# Substitutions in an antibody Fv directed at a bacterial ArsR-type protein

A surface rich in alanine, glycine and other small residues offers an antibody few large side chains to grip, so binding must draw on close packing and on hydrogen bonds to exposed backbone. This was the problem posed by a site on a bacterial HTH arsR-type domain-containing protein.

Target sequence: MRLLADPTRIKILWALLQCETSVACLAGVVGAAPAAVSQHLGKLRLAGLVESRRVGSYIYYTAESPRVRALLAEALNQSQFIQQVAGRQS

Starting Fv: VH: EVQLVQSGAEVKKPGESLKISCKGSGYTSTIDIIGWVRQMPGKGLEWMGIIFLTINITRYSPSFQGQVTISADKSITTAYLQWSSLKASDTAMYYCARSGSNMIYDYWGQGTLVTVSS VL: DIVMTQTPLSSPVTLGQPASISCRSSQSLLDDDGHTHLSWLQQRPGQPPRLLIYDVSNRESGVPDRFSGSGAGTDFTLKISRVEAEDVGVYYCMQNYNGLGTFGGGTKVEIK

Predicted starting complex, target first:
């Protein structure tokens, strides 16, 4: 759950569940500098959530789909609970 | 092969709405990005924004945020550029451009001329 | 936003002579994978833009070898070794370092 405290990492993981892609494309998706995206990917890779492979001069990332789906499902449940509590105020 | 076909030229009056399209064909890659570019008469090129078709995320250049809407219909590989209320200063040529996941815009549409005059 | 500055604004050139176009970015365009997100586009009169060069120096398929790109850091150059009549048009440098692109102001190449 601490890995998903950062909204940028959620966007990265969600994008990688859709398709394999590069740091450049992910930087575009999240609106951050490539270096910041690479730091997130480093943490995600150490956690076993993403893998990389080299294709020519480019490096592509993929999600470890079962673990990523489970992690995002847990984060979604927490978000729905928070919204449910906040909804009482509206 | 990749092709981008844009909708035809438009002649409009100030205050009218407009939605123009960019239909792609010949690609089924992992991520396809469509960018919209404006060229005012006799002027250079300006990025307006981009849409990531596969994941339906849109990013706007700051000067175009809130001025236009970029959208897509992934089922027909089509991106749209839309105005709710046109101004005479919207008179321009509008291009779409495509990139794959390497962020290289290697294909460009033929352009859509939009003329807004009273 | 990353500002792209092109010089010259106009480059009248005698047929068969070289042309050189400069582009400067307001920050480095180099990513962690070693790619520099700088492209060159050609727009012939009445036509849409066409990609010539990507990643500073890589020619797109079908682009003649008289076009070459070079540069590093924030300074980039497009060269045409021998200008031909078909090379008339406006040339733009472009960056898309973090997904949102910006263009240089353009350089008009014309035959004098």
């Amino acid at each position: 759950m601490r890995l998903l405290a950062d909204p940028t990492r959620i966007k990265i993981l969600w994008a990688l569940l859709q398709c394999e892609t590069s740091v450049a494309c992910l930087a575009g998706v999240v609106g951050a500098a490539p270096a910041a995206v690479s730091q997130h990917l480093g943490k995600l890779r150490l956690a076993g959530l993403v893998e990389s492979r080299r294709v020519g001069s480019y490096i592509y990332y993929t999600a470890e789909s079962p673990r990523v789906r489970a992690l995002l499902a847990e984060a979604l449940n927490q978000s729905q609970f928070i919204q449910q509590v906040a909804g009482r105020q509206s | 092969e990749v092709q981008l076909v844009q909708s035809g030229a438009e002649v409009k009056k100030p205050g009218e709405s407009l939605k123009i399209s960019c239909k792609g064909s010949g690609y089924t890659s992992t991520i396809d990005i469509i960018g919209w570019v404006r060229q005012m008469p006799g002027k250079g090129l300006e990025w307006m924004g981009i849409i990531f078709l596969t994941i339906n995320i849109t990013r706007y250049s700051p000067s175009f945020q809130g001025q236009v809407t970029i959208s897509a219909d992934k089922s027909i590989t089509t991106a749209y550029l839309q105005w709710s209320s046109l101004k005479a200063s919207d008179t321009a040529m509008y291009y779409c451009a495509r990139s794959g996941s390497n962020m290289i815009y290697d294909y460009w549409g033929q352009g859509t001329l939009v003329t807004v005059s009273s | 936003d990353i500002v792209m500055t092109q010089t010259p604004l106009s480059s009248p050139v005698t047929l068969g002579q070289p042309a050189s176009i400069s582009c400067r970015s307001s920050q480095s365009l180099l990513d962690d994978d070693g790619h520099t997100h700088l492209s060159w586009l050609q727009q012939r009169p009445g036509q849409p833009p066409r990609l010539l060069i990507y990643d500073v120096s890589n020619r797109e398929s079908g682009v003649p070898d008289r076009f070459s790109g070079s540069g590093a850091g924030t300074d980039f150059t497009l060269k045409i070794s021998r200008v031909e009549a078909e090379d008339v048009g406006v040339y733009y440098c472009m960056q898309n370092y973090n997904g949102l692109g910006t263009f240089g102001g353009g350089t008009k190449v014309e035959i004098k």

All complexes were modeled, and all binding outcomes were predicted from them rather than measured. Residues were numbered sequentially along each chain, not by an antibody scheme. Each round was built on and compared with the baseline, the best design up to that point.

Round 1. The heavy chain received I to E at position 31, N to Y at position 102 and I to Q at position 104. In short, binding was likely much worse. In the baseline, heavy I31 of CDR-H1 lay against target C19, T21 and C25, while in CDR-H3, N102 met target Y58 and I104 grazed it. The variant could not be placed reliably. A charge on the largely nonpolar patch under position 31 was a plausible cost, but was not tested alone.

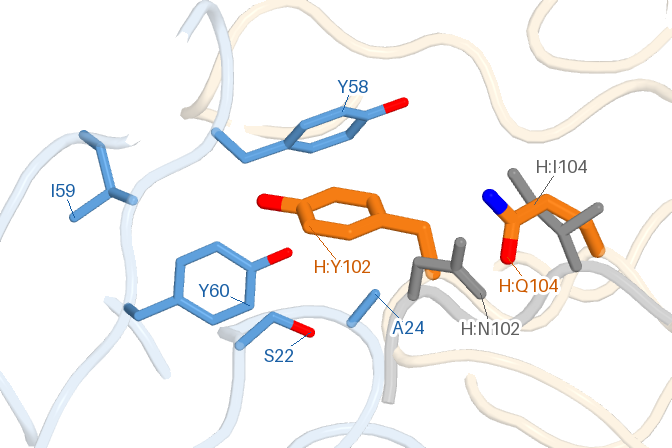
Heavy N to Y at 102 and I to Q at 104 near target S22, A24, Y58 and Y60, with old side chains gray, new ones orange and target residues blue. Throughout, dashed lines are the polar contacts of just the one model drawn; only those that persist from model to model count as bonds in the text.

Round 2. After T to V at heavy position 54, R to N at heavy position 59 and G to L at light position 99, the predicted affinity was far lower. Heavy R59 had hydrogen-bonded to the backbone of target G28 and touched G31, whereas heavy T54 and light G99 had only brushed target C19 and G28, respectively. No dependable complex emerged. Asparagine may have been too short to reach the backbone, or leucine too bulky for the space above it.

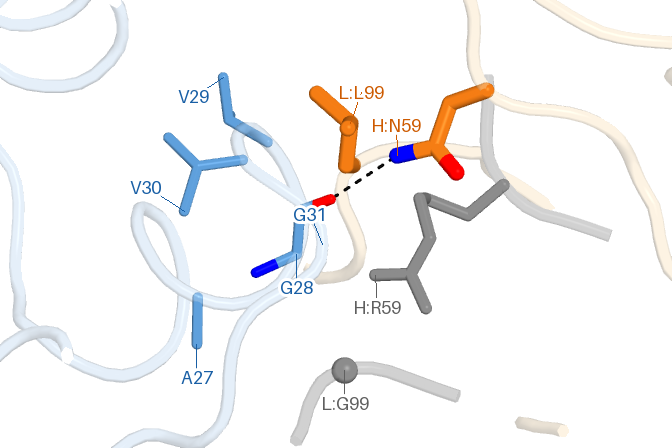
Heavy R to N at 59 and light G to L at 99 beside target A27 through G31.

Round 3. When D to Y at position 33, H to Y at position 35 and G to M at position 99 were modeled in the light chain, the complex was strongly destabilized. In CDR-L1, D33 had contacted target I59, and H35 had rested on target S57 and Y58 while bonding to the S57 backbone. All three substitutions added bulk, which suggested crowding, although the variant's position was too uncertain to confirm it.

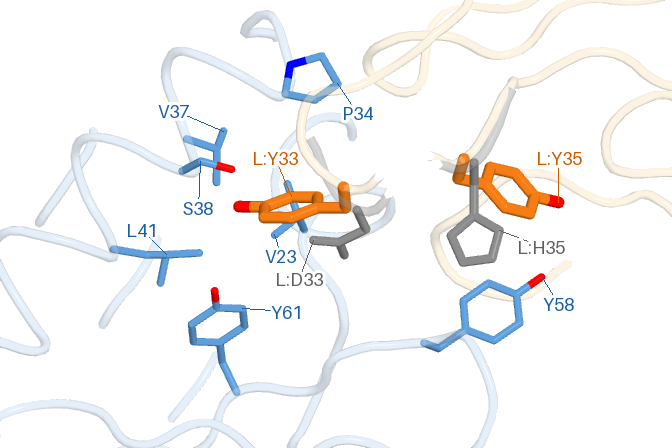
Light D to Y at 33 and H to Y at 35, overlaid on the baseline pose, with target V23, P34, S38 and Y58.

Round 4. For H to N at light position 35 and Y to F at light position 97, the prediction was much worse binding. The first removed the ring that lay against target S57 and Y58, and the second took the hydroxyl from the CDR-L3 tyrosine covering target P34. Without a trustworthy model of the variant, the contacts did not explain the loss or assign it to either substitution.

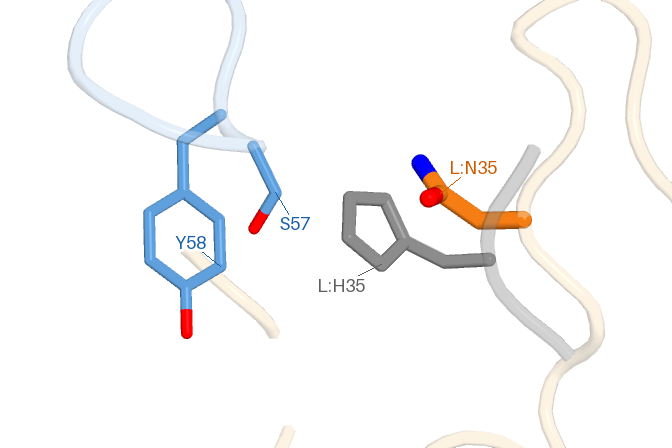
Light H to N at 35 next to target S57 and Y58.

Round 5. After F to Y at heavy position 52 and D to G at light position 33, the computed affinity was far lower. Heavy F52 of CDR-H2 had covered a helical face formed by target C25, G28 and V29, where an added hydroxyl might have been buried without a partner. Glycine removed the side chain beside target I59 and may also have loosened CDR-L1. The binding mode was unresolved, leaving both explanations open.

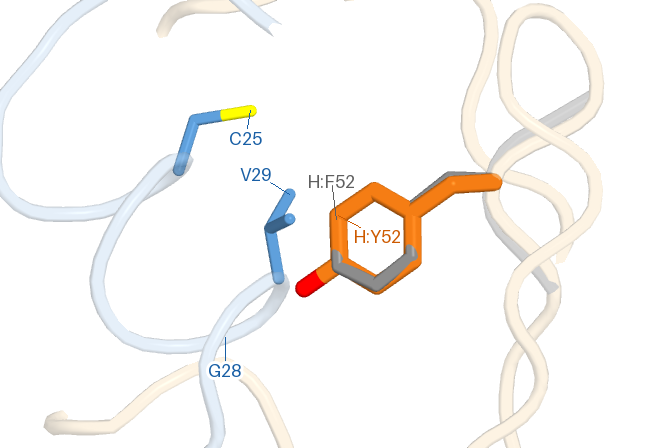
Heavy F to Y at 52 against target C25, G28 and V29.

Round 6. Modeling I to L at heavy position 33, D to Y at light position 31 and N to L at light position 98 gave a greatly destabilized complex. Light D31 had touched target P34. The other contacts had been marginal: heavy I33 with target C25, and light N98 with target A27, G28 and A32. These sparse interactions did not account for so large a loss, and the variant gave no reliable structure to inspect.

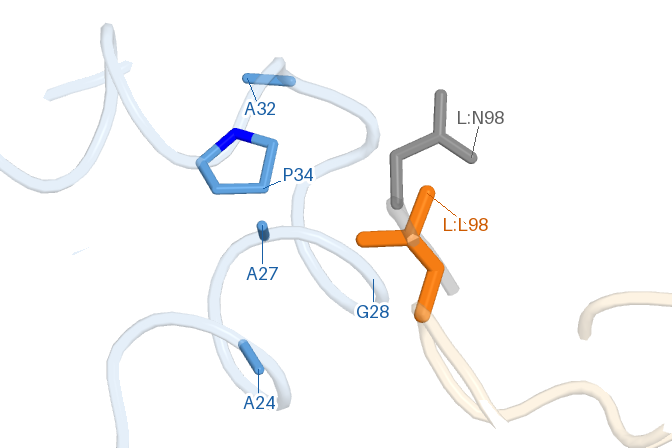
Light N to L at 98 near target A24, A27, G28, A32 and P34.

Round 7. The result for I to L at heavy position 55 and D to Y at light position 31 was likely better binding. Heavy L55 kept the contacts with target W14, Q18 and V29 and also reached A15. Light Y31 spread across target V23, A24 and P34, where aspartate had met only P34. Broader nonpolar packing apparently outweighed a lost hydrogen bond between light D32 and target S38, though the share of each substitution was unknown. Both entered the baseline, including the tyrosine that had been part of the unfavorable set in round 6.

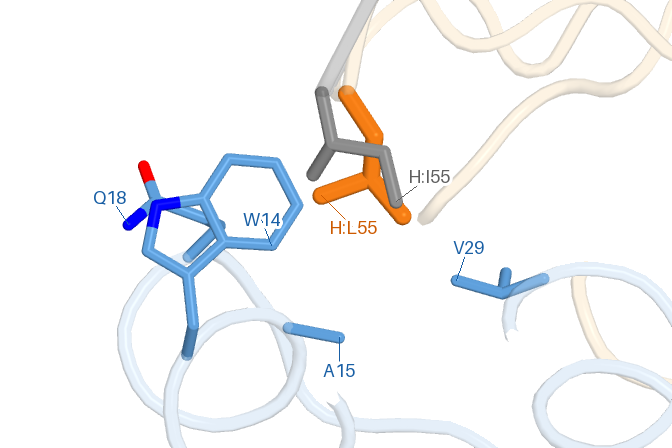
Heavy I to L at 55 among target W14, A15, Q18 and V29.

Round 8. After F to I at heavy position 52 and H to W at light position 37, the expected affinity was much lower. Isoleucine replaced the flat ring over target C25, G28 and V29 with a branched side chain, and tryptophan enlarged a residue already in contact with target A24. Either could have spoiled a close fit, but the variant had no well-defined placement.

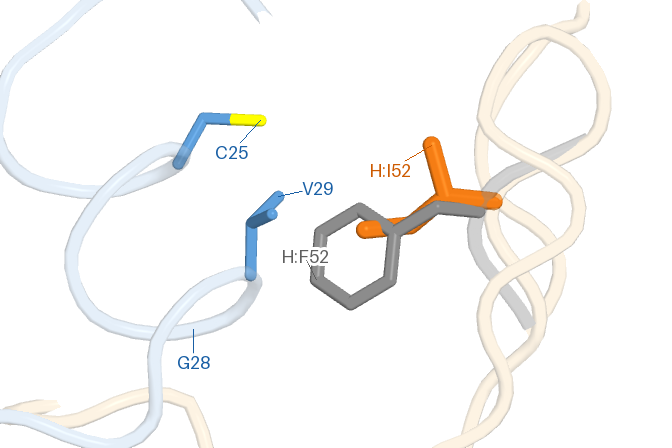
Heavy F to I at 52, superimposed on the baseline pose, with target C25, G28 and V29.

Round 9. When I to V at heavy positions 33 and 57 and H to N at light position 35 were modeled, the complex was stabilized. Heavy V33 lost a faint contact with target C25, while heavy V57 retained target W14 and added V29. Light N35 gave up the packing against target S57 and Y58 but kept the hydrogen bond to the S57 backbone. The histidine ring therefore appeared dispensable here, despite round 4. Smaller side chains may together have eased the fit, and all three were carried forward.

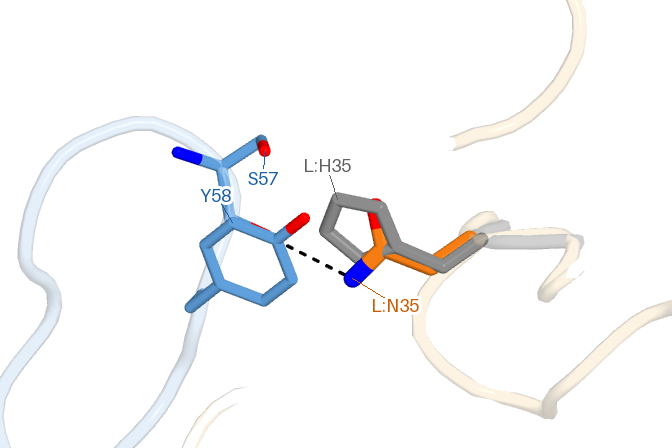
Light H to N at 35 with target S57 and Y58.

Round 10. For T to P at heavy position 54, Y to H at light position 97 and G to A at light position 99, the prediction was essentially no change. Heavy T54 by now rested on target C19, as light Y97 did on target P34, and both replacements only skimmed those partners. Light A99, like glycine, grazed target A24 and G28. A new hydrogen bond from heavy R59 to the backbone of target V29 may have offset the looser packing. The baseline was retained.

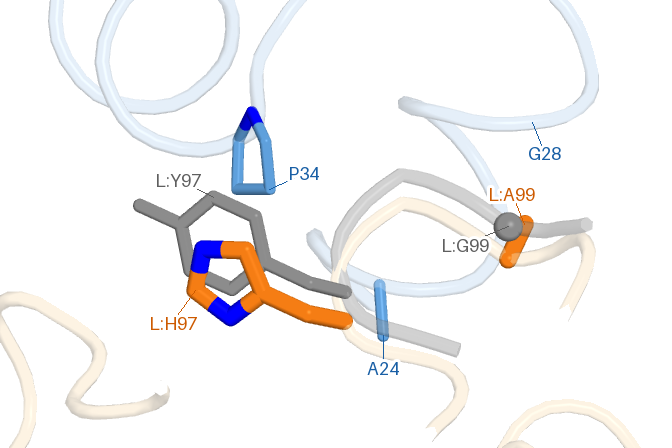
Light G to A at 99 and Y to H at 97 near target A24, G28 and P34.

Round 11. After F to L at heavy position 52 and Y to F at light position 97, the predicted affinity fell sharply. Leucine preserved the hydrophobic character facing target C25, G28 and V29, but not the planar shape. Phenylalanine at the position facing target P34 had also featured in round 4, so it too came under suspicion. Neither substitution was isolated, and the new contacts could not be determined.

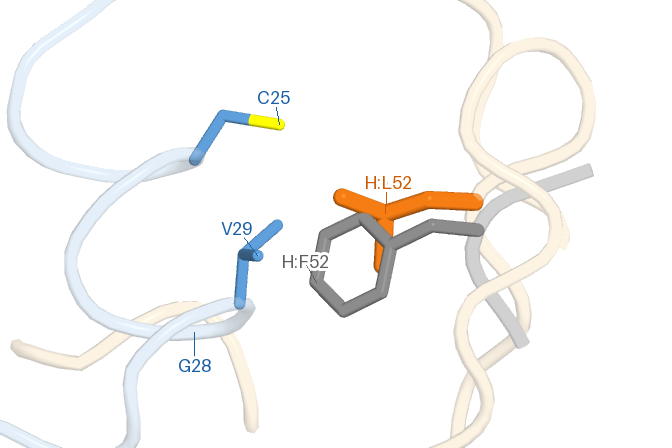
Heavy F to L at 52 beside target C25, G28 and V29.

Round 12. When V to I at heavy position 57, M to F at heavy position 103 and Y to D at light position 31 were modeled, the complex was severely destabilized. Two substitutions restored starting residues, one of them removing the ring over target V23, A24 and P34. Heavy M103 of CDR-H3 had fitted against target A24 and C25, where a rigid ring might have been harder to accommodate than flexible methionine. No credible arrangement was obtained to distinguish these effects.

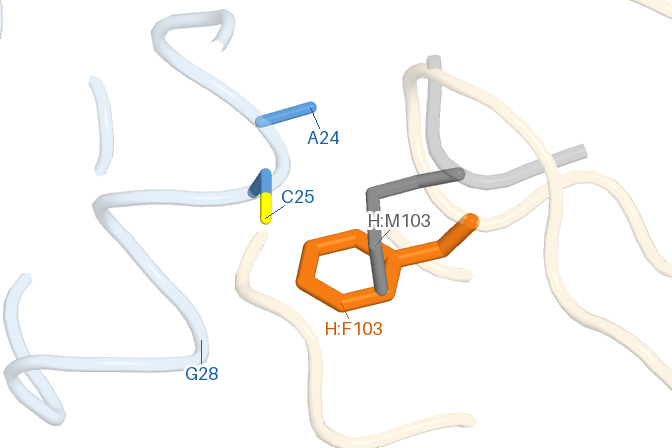
Heavy M to F at 103, laid over the baseline pose, with target A24, C25 and G28.

Round 13. The heavy chain received F to V at position 52 and L to I at position 55. In brief, binding was likely far worse. The baseline residues shared target V29 and jointly covered the surface from target W14 to G28. Shrinking one and reverting the other probably weakened this patch, although the variant's geometry remained uncertain. Tyrosine, isoleucine, leucine and valine at heavy 52 had now all accompanied large predicted losses, always alongside another substitution.

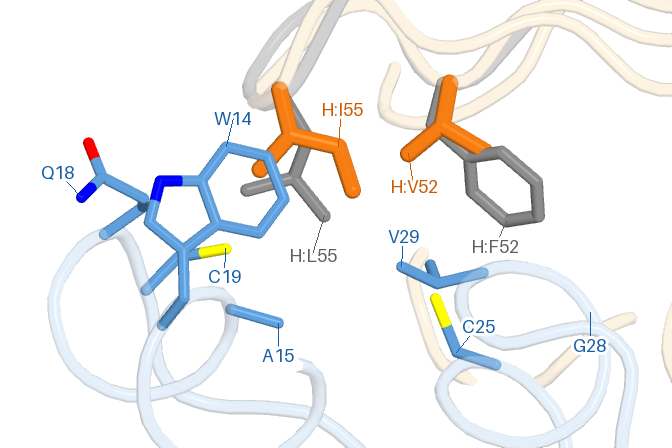
Heavy L to I at 55 and F to V at 52, overlaid on the baseline pose, with target W14, Q18, C25, G28 and V29.

Round 14. After T to N at heavy position 54, the computed affinity was about the same. Threonine had contacted target C19, whereas asparagine made no consistent contact. In agreement with round 10, this interaction seemed to contribute little, and threonine stayed in the baseline.

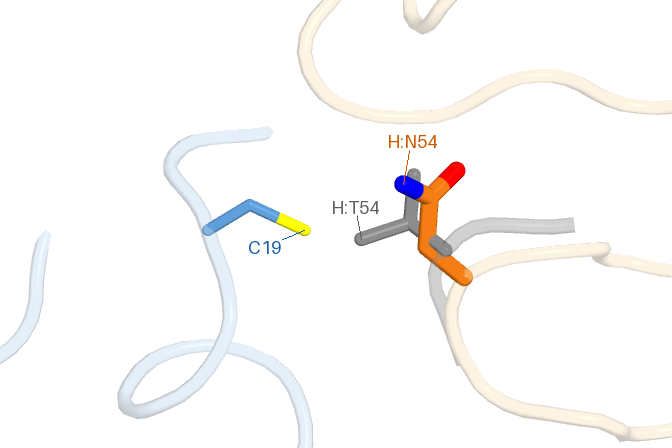
Heavy T to N at 54 near target C19.

Round 15. When I to M at heavy position 31 was modeled, the complex was stabilized. Methionine covered target C19, T21 and C25, just as isoleucine had. The new contacts arose in CDR-H3, where heavy S101 gained a hydrogen bond to the backbone of target E20 and packing against target Y60. The unbranched, more flexible side chain may have let that loop settle closer. This substitution, made alone, joined the baseline.

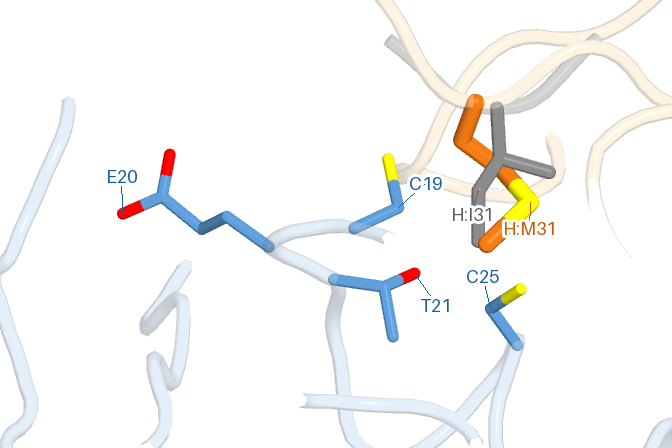
Heavy I to M at 31 with target C19, E20, T21 and C25.

Round 16. The result for V to F at heavy position 57 and Y to D at light position 31 was likely worse binding. Heavy V57 lay against target W14 in this baseline, but phenylalanine met V29 instead. Light D31 kept target P34 and lost V23 and A24, reversing the expansion seen in round 7. Either loss of nonpolar contact could have been responsible, and neither substitution was kept.

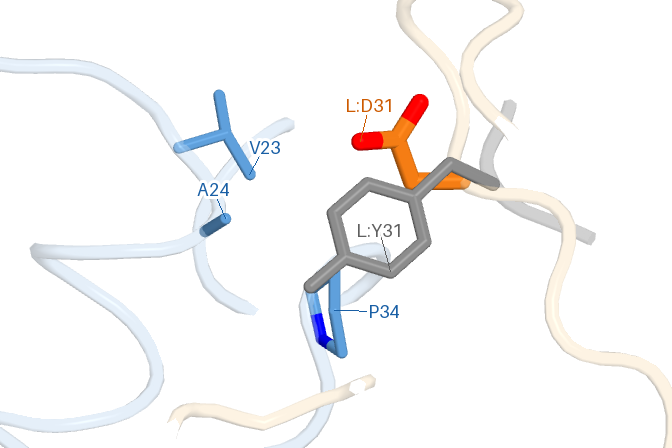
Light Y to D at 31 beside target V23, A24 and P34.

Round 17. After L to F at heavy position 55, R to Y at heavy position 59 and N to Y at light position 98, the predicted affinity was far lower. Heavy L55 had nestled among target W14, A15, Q18 and V29, heavy R59 had bonded to the target G28 backbone, and light N98 had skirted target A27, G28 and A32 through P34. Three added rings may have crowded the interface or broken that bond, but the modeling settled on no convincing orientation.

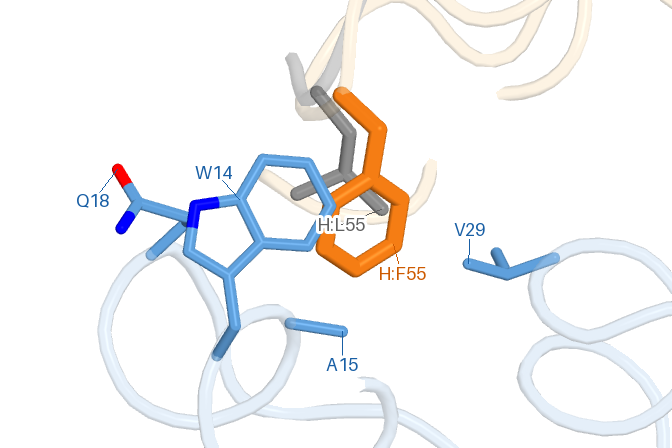
Heavy L to F at 55, superimposed on the baseline pose, with target W14, A15, Q18 and V29.

The best design was that of round 15, which was predicted to bind far better than the starting Fv. It carried heavy M31, V33, L55 and V57 together with light Y31 and N35.

Final Fv: VH: EVQLVQSGAEVKKPGESLKISCKGSGYTSTMDVIGWVRQMPGKGLEWMGIIFLTLNVTRYSPSFQGQVTISADKSITTAYLQWSSLKASDTAMYYCARSGSNMIYDYWGQGTLVTVSS VL: DIVMTQTPLSSPVTLGQPASISCRSSQSLLYDDGNTHLSWLQQRPGQPPRLLIYDVSNRESGVPDRFSGSGAGTDFTLKISRVEAEDVGVYYCMQNYNGLGTFGGGTKVEIK

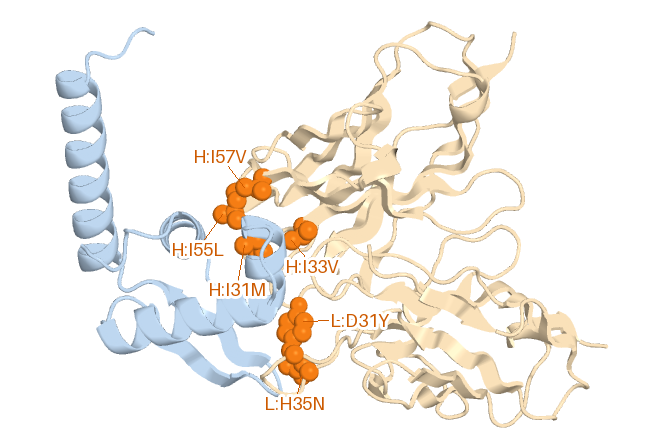
The whole final complex, with the target pale blue, the binder pale orange and side chains that differ from the start as orange spheres.

Overall, the predictions favored closely fitted nonpolar side chains over the target helices. In CDR-H2, this meant phenylalanine at heavy 52 over target C25, G28 and V29, leucine at heavy 55 among target W14, A15, Q18 and V29, and a compact valine at heavy 57 beside target W14. Flexible methionines at heavy 31 and 103 shared target C25. Tyrosines at light 31 and 97 shared target P34, with the former extending to target V23 and A24, and light H37 also met A24.

The favored polar contacts mostly engaged the target backbone: heavy R59 with target G28, heavy S101 with target E20 and light N35 with target S57. Light D55 added a hydrogen bond to target Y58, against which heavy N102 and I104 also lay. Heavy 54 tolerated several residues.

The predictions disfavored designs that replaced heavy F52 or R59, put an acidic residue at position 31 of either chain, exchanged light Y97 for phenylalanine, or added aromatic bulk at heavy 55, 57 or 103 or light 35 or 37. Large side chains at light 98 and 99 also accompanied predicted losses. Because these substitutions were all made in combination, they stood as cautions rather than as separately established effects.